# Reading a minibinder interface on a shikimate dehydrogenase family protein, swap by swap

Target, a shikimate dehydrogenase family protein from Actinomycetes (possibly one domain of it): MSTKRPPRRAAVLGHPVAHSLSPVLHRAAYDALGLDGWSYEAIDTTEEELPAFVNGLDASWAGLSLTMPLKHAVISLLDHVDPLANVVGAVNTLVVQPTGGTRPTFVGTNTDVHGLVAALREGLGEREVRSAVVLGAGATAASTLAALAQLGCAAPTVLVRSLGRTGSLQRAAHRMGVEPRFEVLDPASPALVDRLARTDAVVATLPSRAADPVAVALSRA

Starting binder, an 89-residue minibinder: GRRAVIALIGPGEPLDLDRDEWVYEPPVPIPGLAGDDDDDFDDEDAEEIREVLREVIRRLASSSSDDDDDEVSVIYIDEDGNRWVRRLR

Predicted complex (target, then binder):
């Protein structure tokens, strides 16, 4: 006997998260697809609050998107972590899989790597990436290293604010088998612009902001 | 012609990206992509980086010899993982 699939809940979690465009985009997609009763929210959640949130999930939930600062913290709460997410050391998606019991199975994935490979390949065509510069040393930088490795660039330069904050990315690079070179970013250096202009792929990763002008631009589209 | 990609990932204004390049996917019962989780740069650093990238893009656009050699792609990926592409001509 087939039953009608009940409405499902999903959310993006982070701290801060109020500026996220994900609710607007997902609600529009749910409307376009006729998914009546599906909901998507942005829920401000700290690392300290995350275990209780995840432990409270039930089969009414489809899953969660995870943003700063939760991509690493969520890993210990998962029953299964996709091998790529393990290598990168970051999970951006928690999937809730019903089990017929009282507690669903929680599976973590990282969809950023695939998206980055696709975006970079679209811009580069079939060309090999001979040189790459990554600005930043966070979880998105780790996903970027994995994407660049898939495109054949195993020795990108990583420009950072502080060399003291690169330990996690260095460990991720080791797991991936890549050998990035770390350098301190000097935005005032005239040589920086010249260097980036000669680089095949430049990927800048930027922090979250309290206000997001992109949300306003998308609302007008 | 040279082929290059300049990608900006995270919050902020898209660098004149054309939203029509955005690919809509079929229904996904799983939540969408999470945004960037990077605390290495603060907001002032982010604005300095954007200005550097604008200057790089300006130099690449001005050095093009003809339209079929203008193969620089600028990609914006917001913190939720939505992708926008603009090609320089």
């Amino acid at each position: 006997m087939s039953t009608k699939r009940p409405p499902r809940r999903a959310a993006v979690l982070g701290h801060p998260v109020a500026h996220s465009l994900s609710p607007v985009l997902h609600r529009a997609a749910y409307d376009a697809l006729g998914l009546d009763g599906w909901s998507y929210e942005a829920i401000d959640t700290t690392e300290e609050e995350l275990p209780a949130f995840v432990n409270g999930l039930d089969a009414s939930w489809a899953g969660l998107s995870l943003t700063m600062p939760l991509k690493h913290a969520v890993i210990s709460l998962l029953d299964h972590v996709d091998p790529l997410a393990n290598v990168v050391g970051a999970v951006n998606t928690l999937v809730v899989q019903p089990t017929g019991g009282t507690r669903p199975t929680f599976v973590g994935t990282n969809t950023d790597v695939h998206g980055l490979v696709a975006a970079l390949r679209e811009g580069l065509g079939e060309r090999e990436v001979r040189s790459a510069v990554v600005l930043g040393a966070g979880a998105t930088a780790a996903s970027t290293l994995a994407a660049l490795a898939q495109l054949g660039c195993a020795a990108p330069t990583v420009l950072v604010r502080s060399l003291g904050r690169t330990g996690s990315l260095q460990r991720a690079a080791h797991r991936m088998g890549v050998e990035p070179r770390f350098e301190v970013l000097d935005p005032a250096s005239p040589a920086l612009v010249d260097r980036l202009a000669r680089t095949d792929a430049v990927v800048a990763t930027l922090p979250s902001r309290a206000a997001d002008p992109v949300a306003v631009a998308l609302s007008r589209a | 012609g040279r082929r290059a990609v300049i990608a900006l990932i995270g919050p902020g204004e898209p660098l004149d990206l054309d939203r029509d390049e955005w690919v809509y996917e079929p229904p996904v019962p799983i939540p969408g992509l999470a945004g960037d989780d990077d605390d290495d740069f603060d907001d002032e650093d982010a604005e300095e980086i954007r200005e550097v990238l604008r200057e790089v893009i300006r130099r690449l656009a001005s050095s093009s010899s003809d339209d079929d050699d203008d193969e620089v792609s600028v990609i914006y990926i917001d913190e939720d993982g939505n992708r926008w592409v603009r090609r320089l001509r």

Enzymes of this family work in the pathway that leads to the aromatic amino acids. The site combines a target strand, Ala201 to Thr205, with greasy helix and loop residues such as Leu120, Leu124, Leu135, Val193 and Leu206. Charged residues, including Arg161, Asp194 and Glu122, sit among them. The binder met this surface mainly with its first strand, the acidic loop after it and its first helix.

All structures and binding effects here came from a prediction model; nothing was measured in a laboratory. Each variant was built on the template, meaning the best design so far, and replaced it only if predicted to bind better.

## 1. R2F, P11N, L33F

The complex formed by the target and the binder bearing R2F, P11N and L33F was predicted to be looser than with the template. In strand 1, the Arg2 side chain had hydrogen-bonded to the backbone of target Ala197 and Thr199. Phe2 lay against target Gly123 and Leu124 instead. In the loops, Asn11 gained a bond to the backbone of target Pro207, and Phe33 packed more firmly on target Asp112. Losing arginine's polar contacts may have outweighed those gains, though the swaps were not separated.

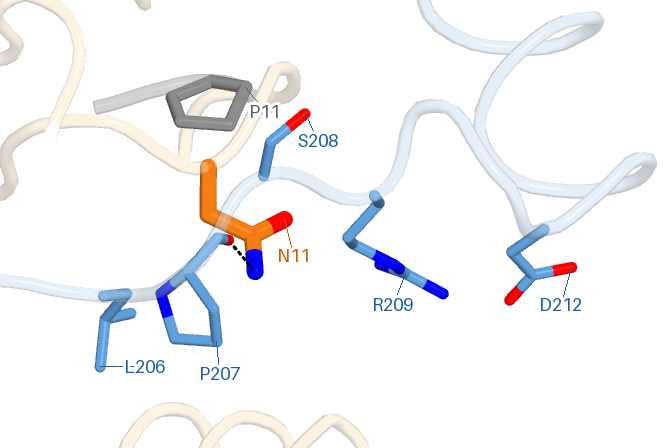
Close-up of P11N, with the old side chain in gray, the new one in orange and target Leu206, Pro207, Ser208 and Arg209 among the residues in blue. The close-ups each come from a single predicted structure, whose polar contacts are dashed; the text goes by what most predictions agree on, which may be fewer bonds.

## 2. I9V, D40G, R87G

The modeled complex suggested that I9V, D40G and R87G together loosened binding by a large margin versus the template. Strand residue Ile9 had filled a pocket formed by target Leu116, Thr140, Val203 and Thr205. Val9 kept the backbone pairing with target Ala204 and Leu206 but lost that packing, plausibly because it is one carbon shorter. Gly40, in the loop, also gave up a side-chain hydrogen bond to the backbone of target Arg161. Arg87, in strand 4, had only grazed target Glu122.

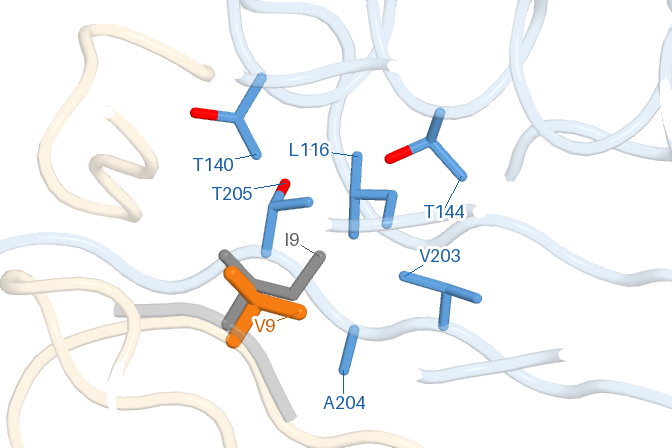
Close-up of I9V beside target Leu116, Thr140, Val203, Ala204 and Thr205.

## 3. L8V, I9P

By the model's reckoning, the variant with L8V and I9P was a weaker binder than the template. Both residues sit in strand 1. Leu8 had packed on target Leu206, a contact Val8 did not hold. Pro9 lost the pocket packing and the backbone pairing with target Ala204 and Leu206, and the binder shifted in its pose. Proline has no backbone N–H to offer, which probably hurt in a paired strand.

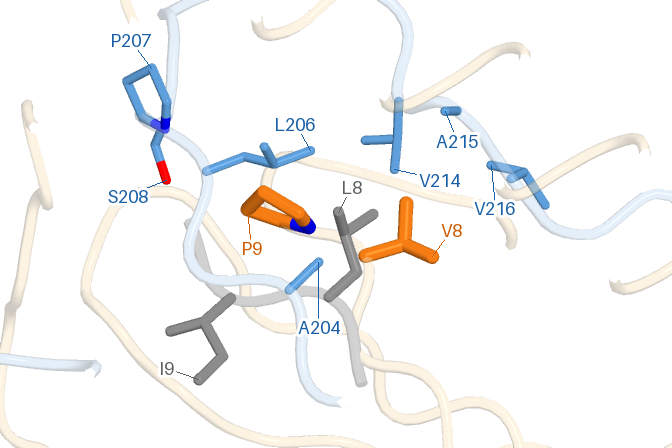
Close-up of L8V and I9P, with the old binder laid onto the new pose, near target Ala204, Leu206, Pro207 and Ser208.

## 4. A4E, R19W

What A4E and R19W produced, where the target is concerned, was weaker predicted binding. Ala4, in strand 1, had packed on target Asp200; Glu4 made only loose contact there. Placing one acid beside another is a likely cost. Residue 19, in a loop, had little contact before and none that lasted afterwards. The neighboring Arg2 also lost its bond to the backbone of target Thr199.

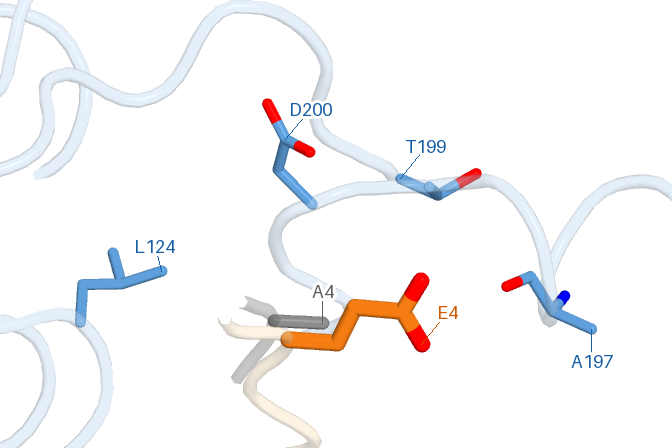
Close-up of A4E near target Leu124, Ala197, Thr199 and Asp200.

## 5. D37G, I49T

In this model, D37G and I49T appeared to leave the binder worse at binding the target than the template. Helix 1 residue Ile49 had packed on target Leu135, Leu185 and Leu206, while Thr49 kept only Leu206. In the loop, Gly37 lost the packing of Asp37 on target Met68. A smaller, more polar side chain in a greasy spot is a reasonable explanation, but the two swaps came together.

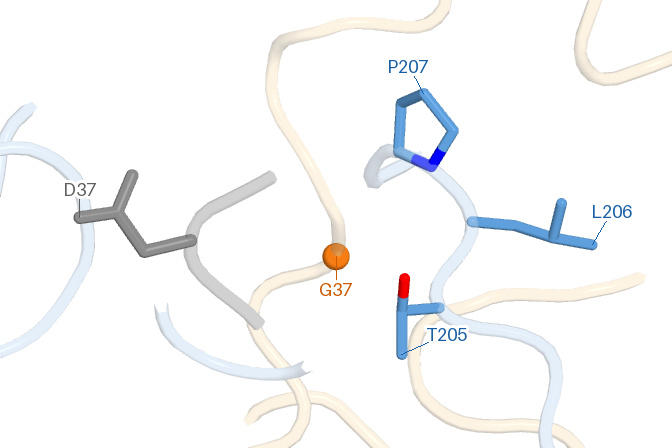
Close-up of D37G, with the old binder laid onto the new pose, near target Thr205, Leu206 and Pro207.

## 6. R2Y, G35L, E48D

The complex formed by the target and the binder bearing R2Y, G35L and E48D was likely looser than with the template. As Phe2 had done, Tyr2 packed on target Gly123 and Leu124 but made none of arginine's bonds to the target backbone. Leu35, in the loop, merely skimmed target Met68, and Asp48, in helix 1, still packed on target Pro187. The pose also moved, so the loss cannot be assigned to one swap.

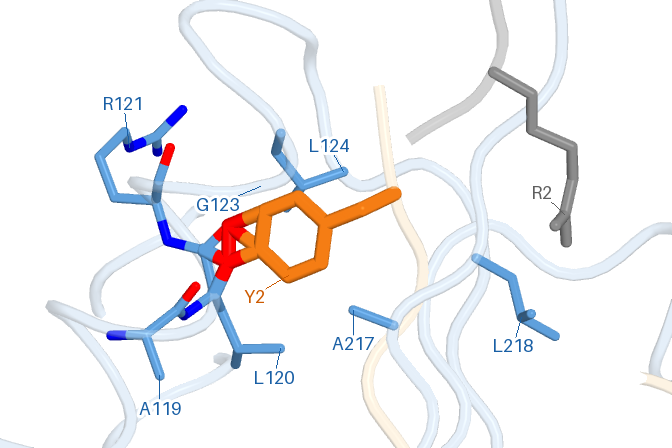
Close-up of R2Y, with the old binder laid onto the new pose, near target Gly123, Leu124 and Ala217.

## 7. F41T, L53E, V85S

The modeled complex suggested that F41T, L53E and V85S, versus the template, loosened binding severely. Loop residue Phe41 had been buried among target Leu135, Gly136, Val160, Arg161, Leu185 and Pro207. Leu53 (helix 1) and Val85 (strand 4) had touched the target only lightly. The model found no placement it could trust for this variant, so its new contacts cannot be read. Replacing a large aromatic with small, polar threonine probably contributed.

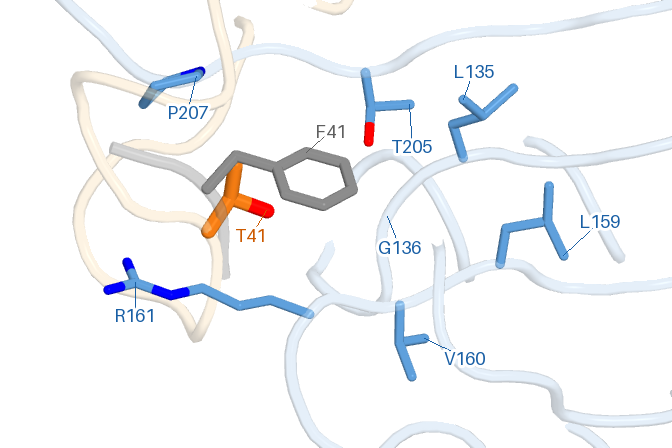
Close-up of F41T, with the variant laid onto the earlier design's pose, near target Leu135, Val160, Arg161 and Pro207.

## 8. P31N, D40W, E55D

By the model's reckoning, the P31N, D40W and E55D variant was about as good a binder as the template. In the loop, Asn31 packed on target Asn92, and its backbone bonded to target Asp112. Trp40 gave up the aspartate's bond to the backbone of target Arg161 but spread over target Ala137, Val160, Arg161 and Arg165. Asp55, in helix 1, stayed on target Val193. Broader packing may have made up for the lost polar contact.

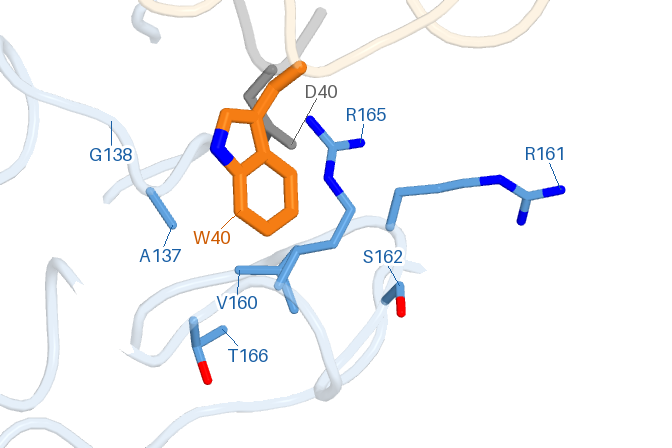
Close-up of D40W near target Ala137, Val160, Arg161 and Arg165.

## 9. I9N, D36T

What I9N and D36T produced, where the target is concerned, was far weaker predicted binding. Asn9 bonded to the backbone of target Leu206 and packed nearby, but it left the pocket lined by target Leu116, Thr140, Val203 and Thr205. Thr36, in the loop, lost the firm contact Asp36 had with target Thr140. The pose shifted as well. A polar side chain was probably a poor match for Ile9's greasy surroundings.

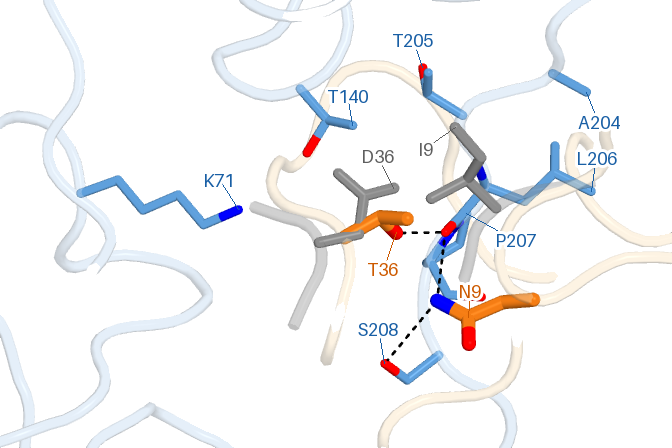
Close-up of I9N and D36T near target Thr140, Ala204, Thr205, Leu206 and Pro207.

## 10. V5N, L53K

In this model, V5N and L53K appeared to leave the binder much worse at binding the target. Val5, in strand 1, had packed on target Leu120 and Leu124 while its backbone paired with Asp200 and Val202. Leu53, in helix 1, had made slight contact with target Leu196, Val202 and Ala204. Again no dependable pose emerged. Both swaps put polar groups near greasy target residues, a plausible cause that this variant cannot divide between them.

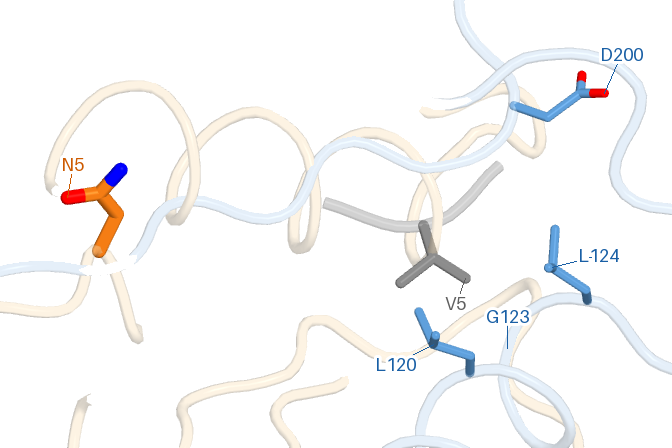
Close-up of V5N, with the variant laid onto the earlier design's pose, near target Leu120, Gly123, Leu124 and Asp200.

## 11. A7V, P31N

The complex formed by the target and the binder bearing A7V and P31N was likely tighter than with the template, so both swaps were carried forward. Val7, in strand 1, kept the backbone pairing with target Val202 and Ala204 and the packing on Val203. Asn31 bonded through its side chain to the backbone of target Asn92, and through its own backbone to Asp112. Valine's extra greasy surface may have helped, but neither swap was tested alone.

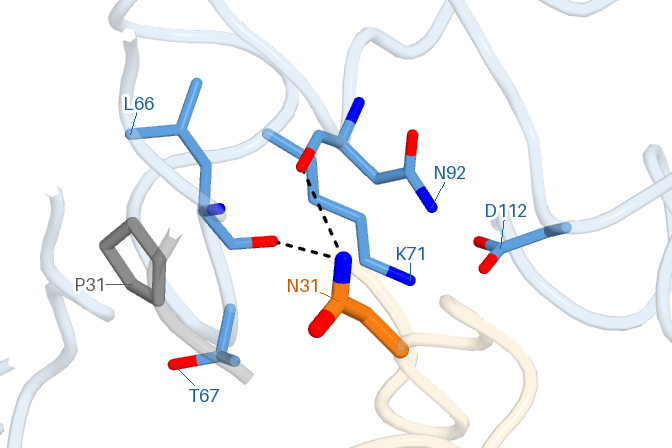
Close-up of P31N, with the old binder laid onto the new pose, near target Thr67, Asn92 and Asp112.

## 12. F41W, R54Q

The modeled complex suggested that F41W and R54Q, versus the template, left binding to the target about the same. Trp41 held every target contact of Phe41 and added Pro207. Residue 54, in helix 1, had no steady contact before or after. One large aromatic evidently could stand in for another here.

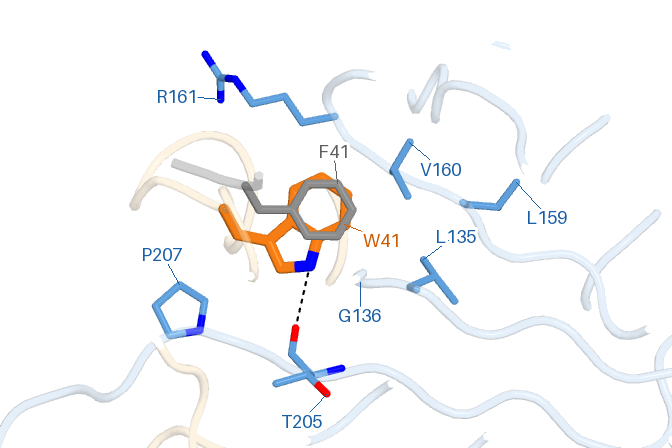
Close-up of F41W near target Leu135, Gly136, Val160, Arg161 and Pro207.

## 13. I6L, R50Q, R87H

By the model's reckoning, the I6L, R50Q and R87H variant was about as good a binder as the template. Leu6, in strand 1, still packed on target Val202, and Gln50, in helix 1, on target Leu206. His87, in strand 4, lost the salt bridge Arg87 had made with target Glu122. That bridge may therefore matter little, unless another swap compensated.

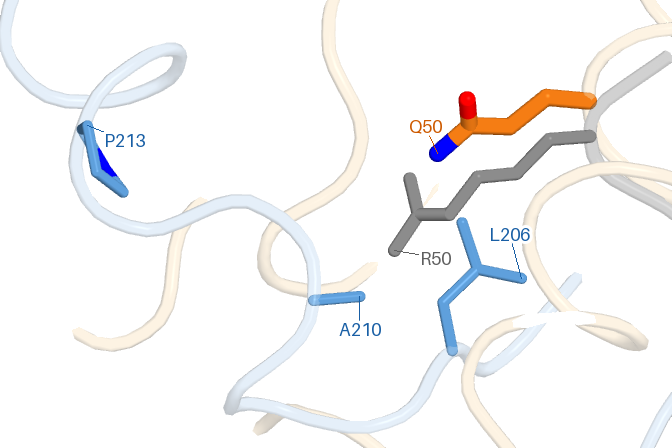
Close-up of R50Q near target Leu206, Ala210 and Pro213.

## 14. G12I, A34I

What G12I and A34I produced, where the target is concerned, was predicted binding much like the template's. Both sit in loops. Ile12 newly packed on target Leu206, and its backbone bonded to target Asp212. Ile34 lost the light contact Ala34 had with target Met68 and Thr140. Elsewhere, Leu8 and Ile49 each dropped a contact, so gains and losses may have cancelled.

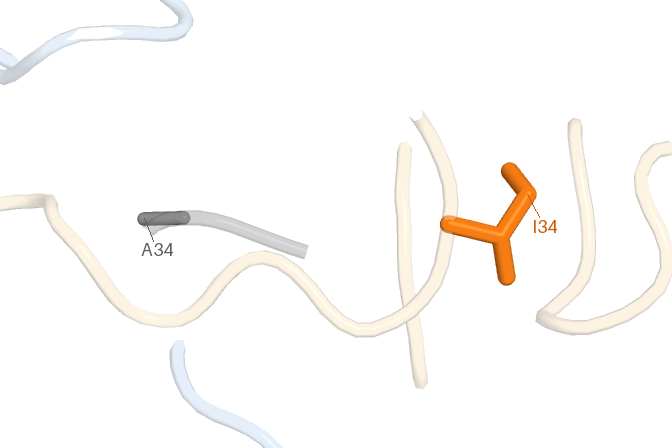
Close-up of A34I, with the old binder laid onto the new pose and no target residue close enough to be drawn.

## 15. L8V, D39S, E48A

In this model, L8V, D39S and E48A appeared to leave the binder better at binding the target, and all three entered the template. Val8 now kept the packing on target Leu206. Ser39, in the loop, settled against target Pro207, which Asp39 had barely met. Ala48, in helix 1, stayed on target Pro187 but lost glutamate's salt bridge with target Arg161. The contacts do not clearly explain the gain or show which swap supplied it.

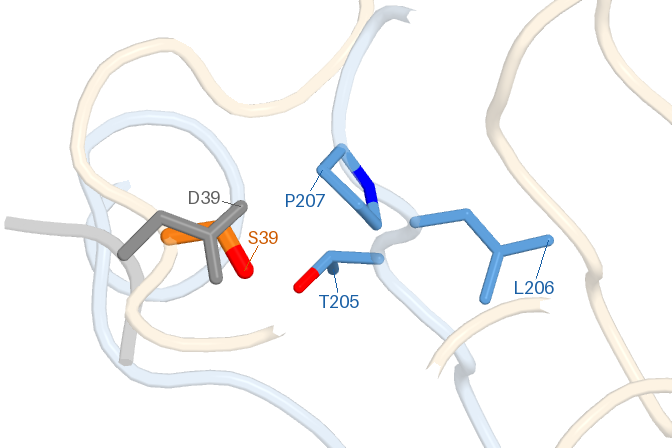
Close-up of D39S near target Thr205, Leu206 and Pro207.

## 16. E13P, E55R

The complex formed by the target and the binder bearing E13P and E55R was likely little different from that with the template. Loop residue 13 had no steady target contact either way. In helix 1, Arg55 packed on target Val193 just as Glu55 had. The side chain's charge seemed to matter little at position 55.

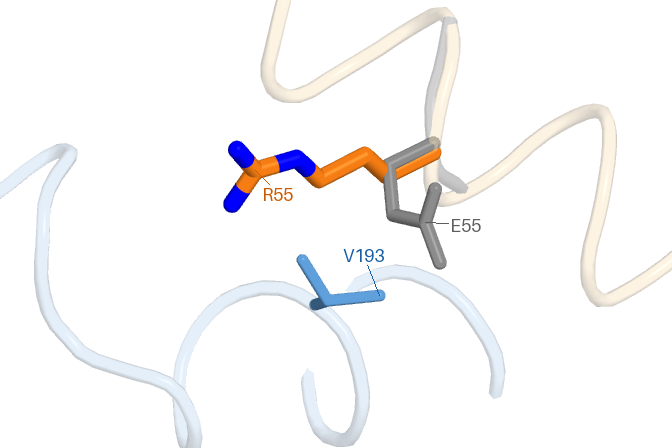
Close-up of E55R near target Val193.

## 17. A4P, F41Y, S73K

The modeled complex suggested that A4P, F41Y and S73K, versus the template, loosened binding to the target. Pro4 moved its packing from target Asp200 to Ala197. Tyr41 kept most of the aromatic packing, lost Val160 and bonded to the backbone of target Gly136 and Leu159. Lys73, in strand 3, bonded to the backbone of target Glu122. New bonds did not bring a better prediction; proline's poor fit within strands is one possible reason.

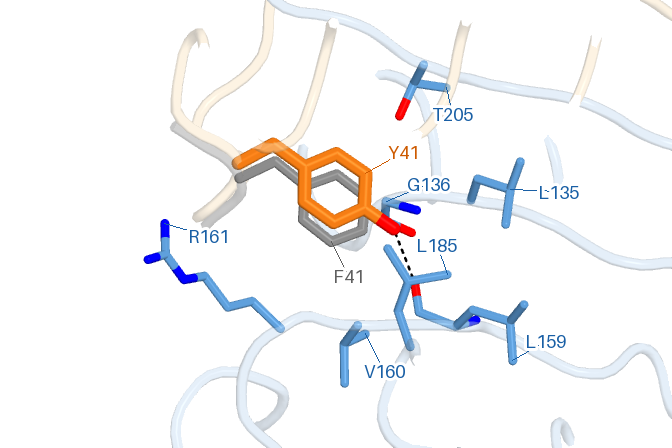
Close-up of F41Y near target Leu135, Gly136, Leu159, Val160, Arg161 and Leu185.

## 18. V5Y, S39K, R59I

By the model's reckoning, the V5Y, S39K and R59I variant was a far weaker binder than the template. Tyr5 kept its backbone pairing with target Val202 but lost that with Asp200, along with packing on Leu120, Leu124 and Ala201. Lys39 left target Pro207. In helix 1, Ile59 lost arginine's salt bridge with target Asp194. Tyrosine was probably too bulky for valine's place, though three swaps changed at once.

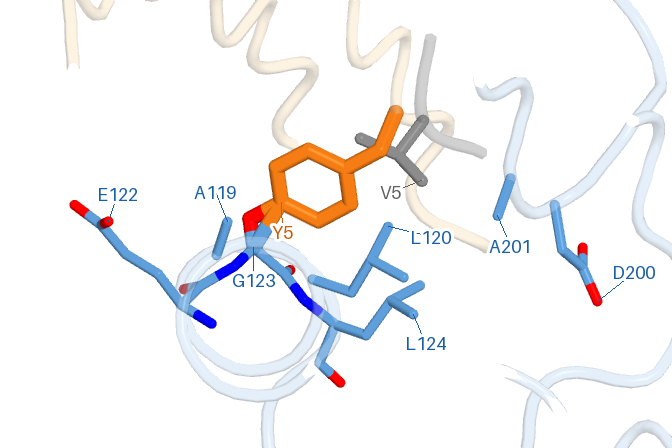
Close-up of V5Y near target Leu120, Gly123, Leu124, Asp200 and Ala201.

## The final design

The template from variant 15 remained the overall best, and it was predicted to bind better than the starting design. It carries A7V, L8V, P31N, D39S and E48A.

Final binder: GRRAVIVVIGPGEPLDLDRDEWVYEPPVPINGLAGDDDSDFDDEDAEAIREVLREVIRRLASSSSDDDDDEVSVIYIDEDGNRWVRRLR

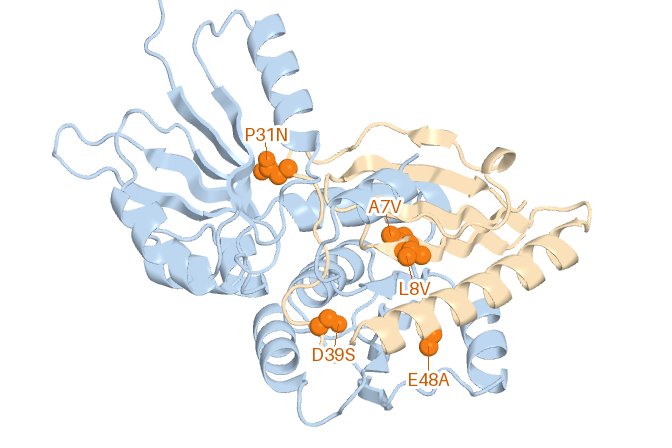
The whole final complex, with the target in pale blue, the binder in pale orange and the side chains that differ from the start as orange spheres.

## What this target wants from a binder

The predictions favor a first strand that pairs backbone to backbone with target Asp200, Val202, Ala204 and Leu206. Position 5 favored valine: asparagine and tyrosine both appeared in much weaker variants. Position 9 favored isoleucine, since valine, proline and asparagine all came with losses. Position 2 favored arginine, which reaches the target backbone, over phenylalanine or tyrosine. At position 4, small alanine did better than glutamate or proline. Because these swaps had company, each lesson is a tendency rather than a proven cause.

Position 41 wants a large aromatic for the pocket around target Leu135, Val160 and Leu185. Tryptophan held level with phenylalanine, tyrosine came in a weaker variant, and threonine came in a much weaker one. Position 49 favored greasy isoleucine over threonine. Arg59, which pairs with target Asp194, also looks worth keeping.

Other places were more forgiving. Position 55 accepted aspartate or arginine, and position 50 accepted glutamine. Valine at position 8 appeared in both a weaker and a stronger variant, so its effect depends on its company or is small. Asparagine at 31, serine at 39 and alanine at 48 belong to the best design, but their separate contributions are unknown.

The predictions favor avoiding proline in the first strand, polar side chains in its greasy pockets, and an added acid beside target Asp200.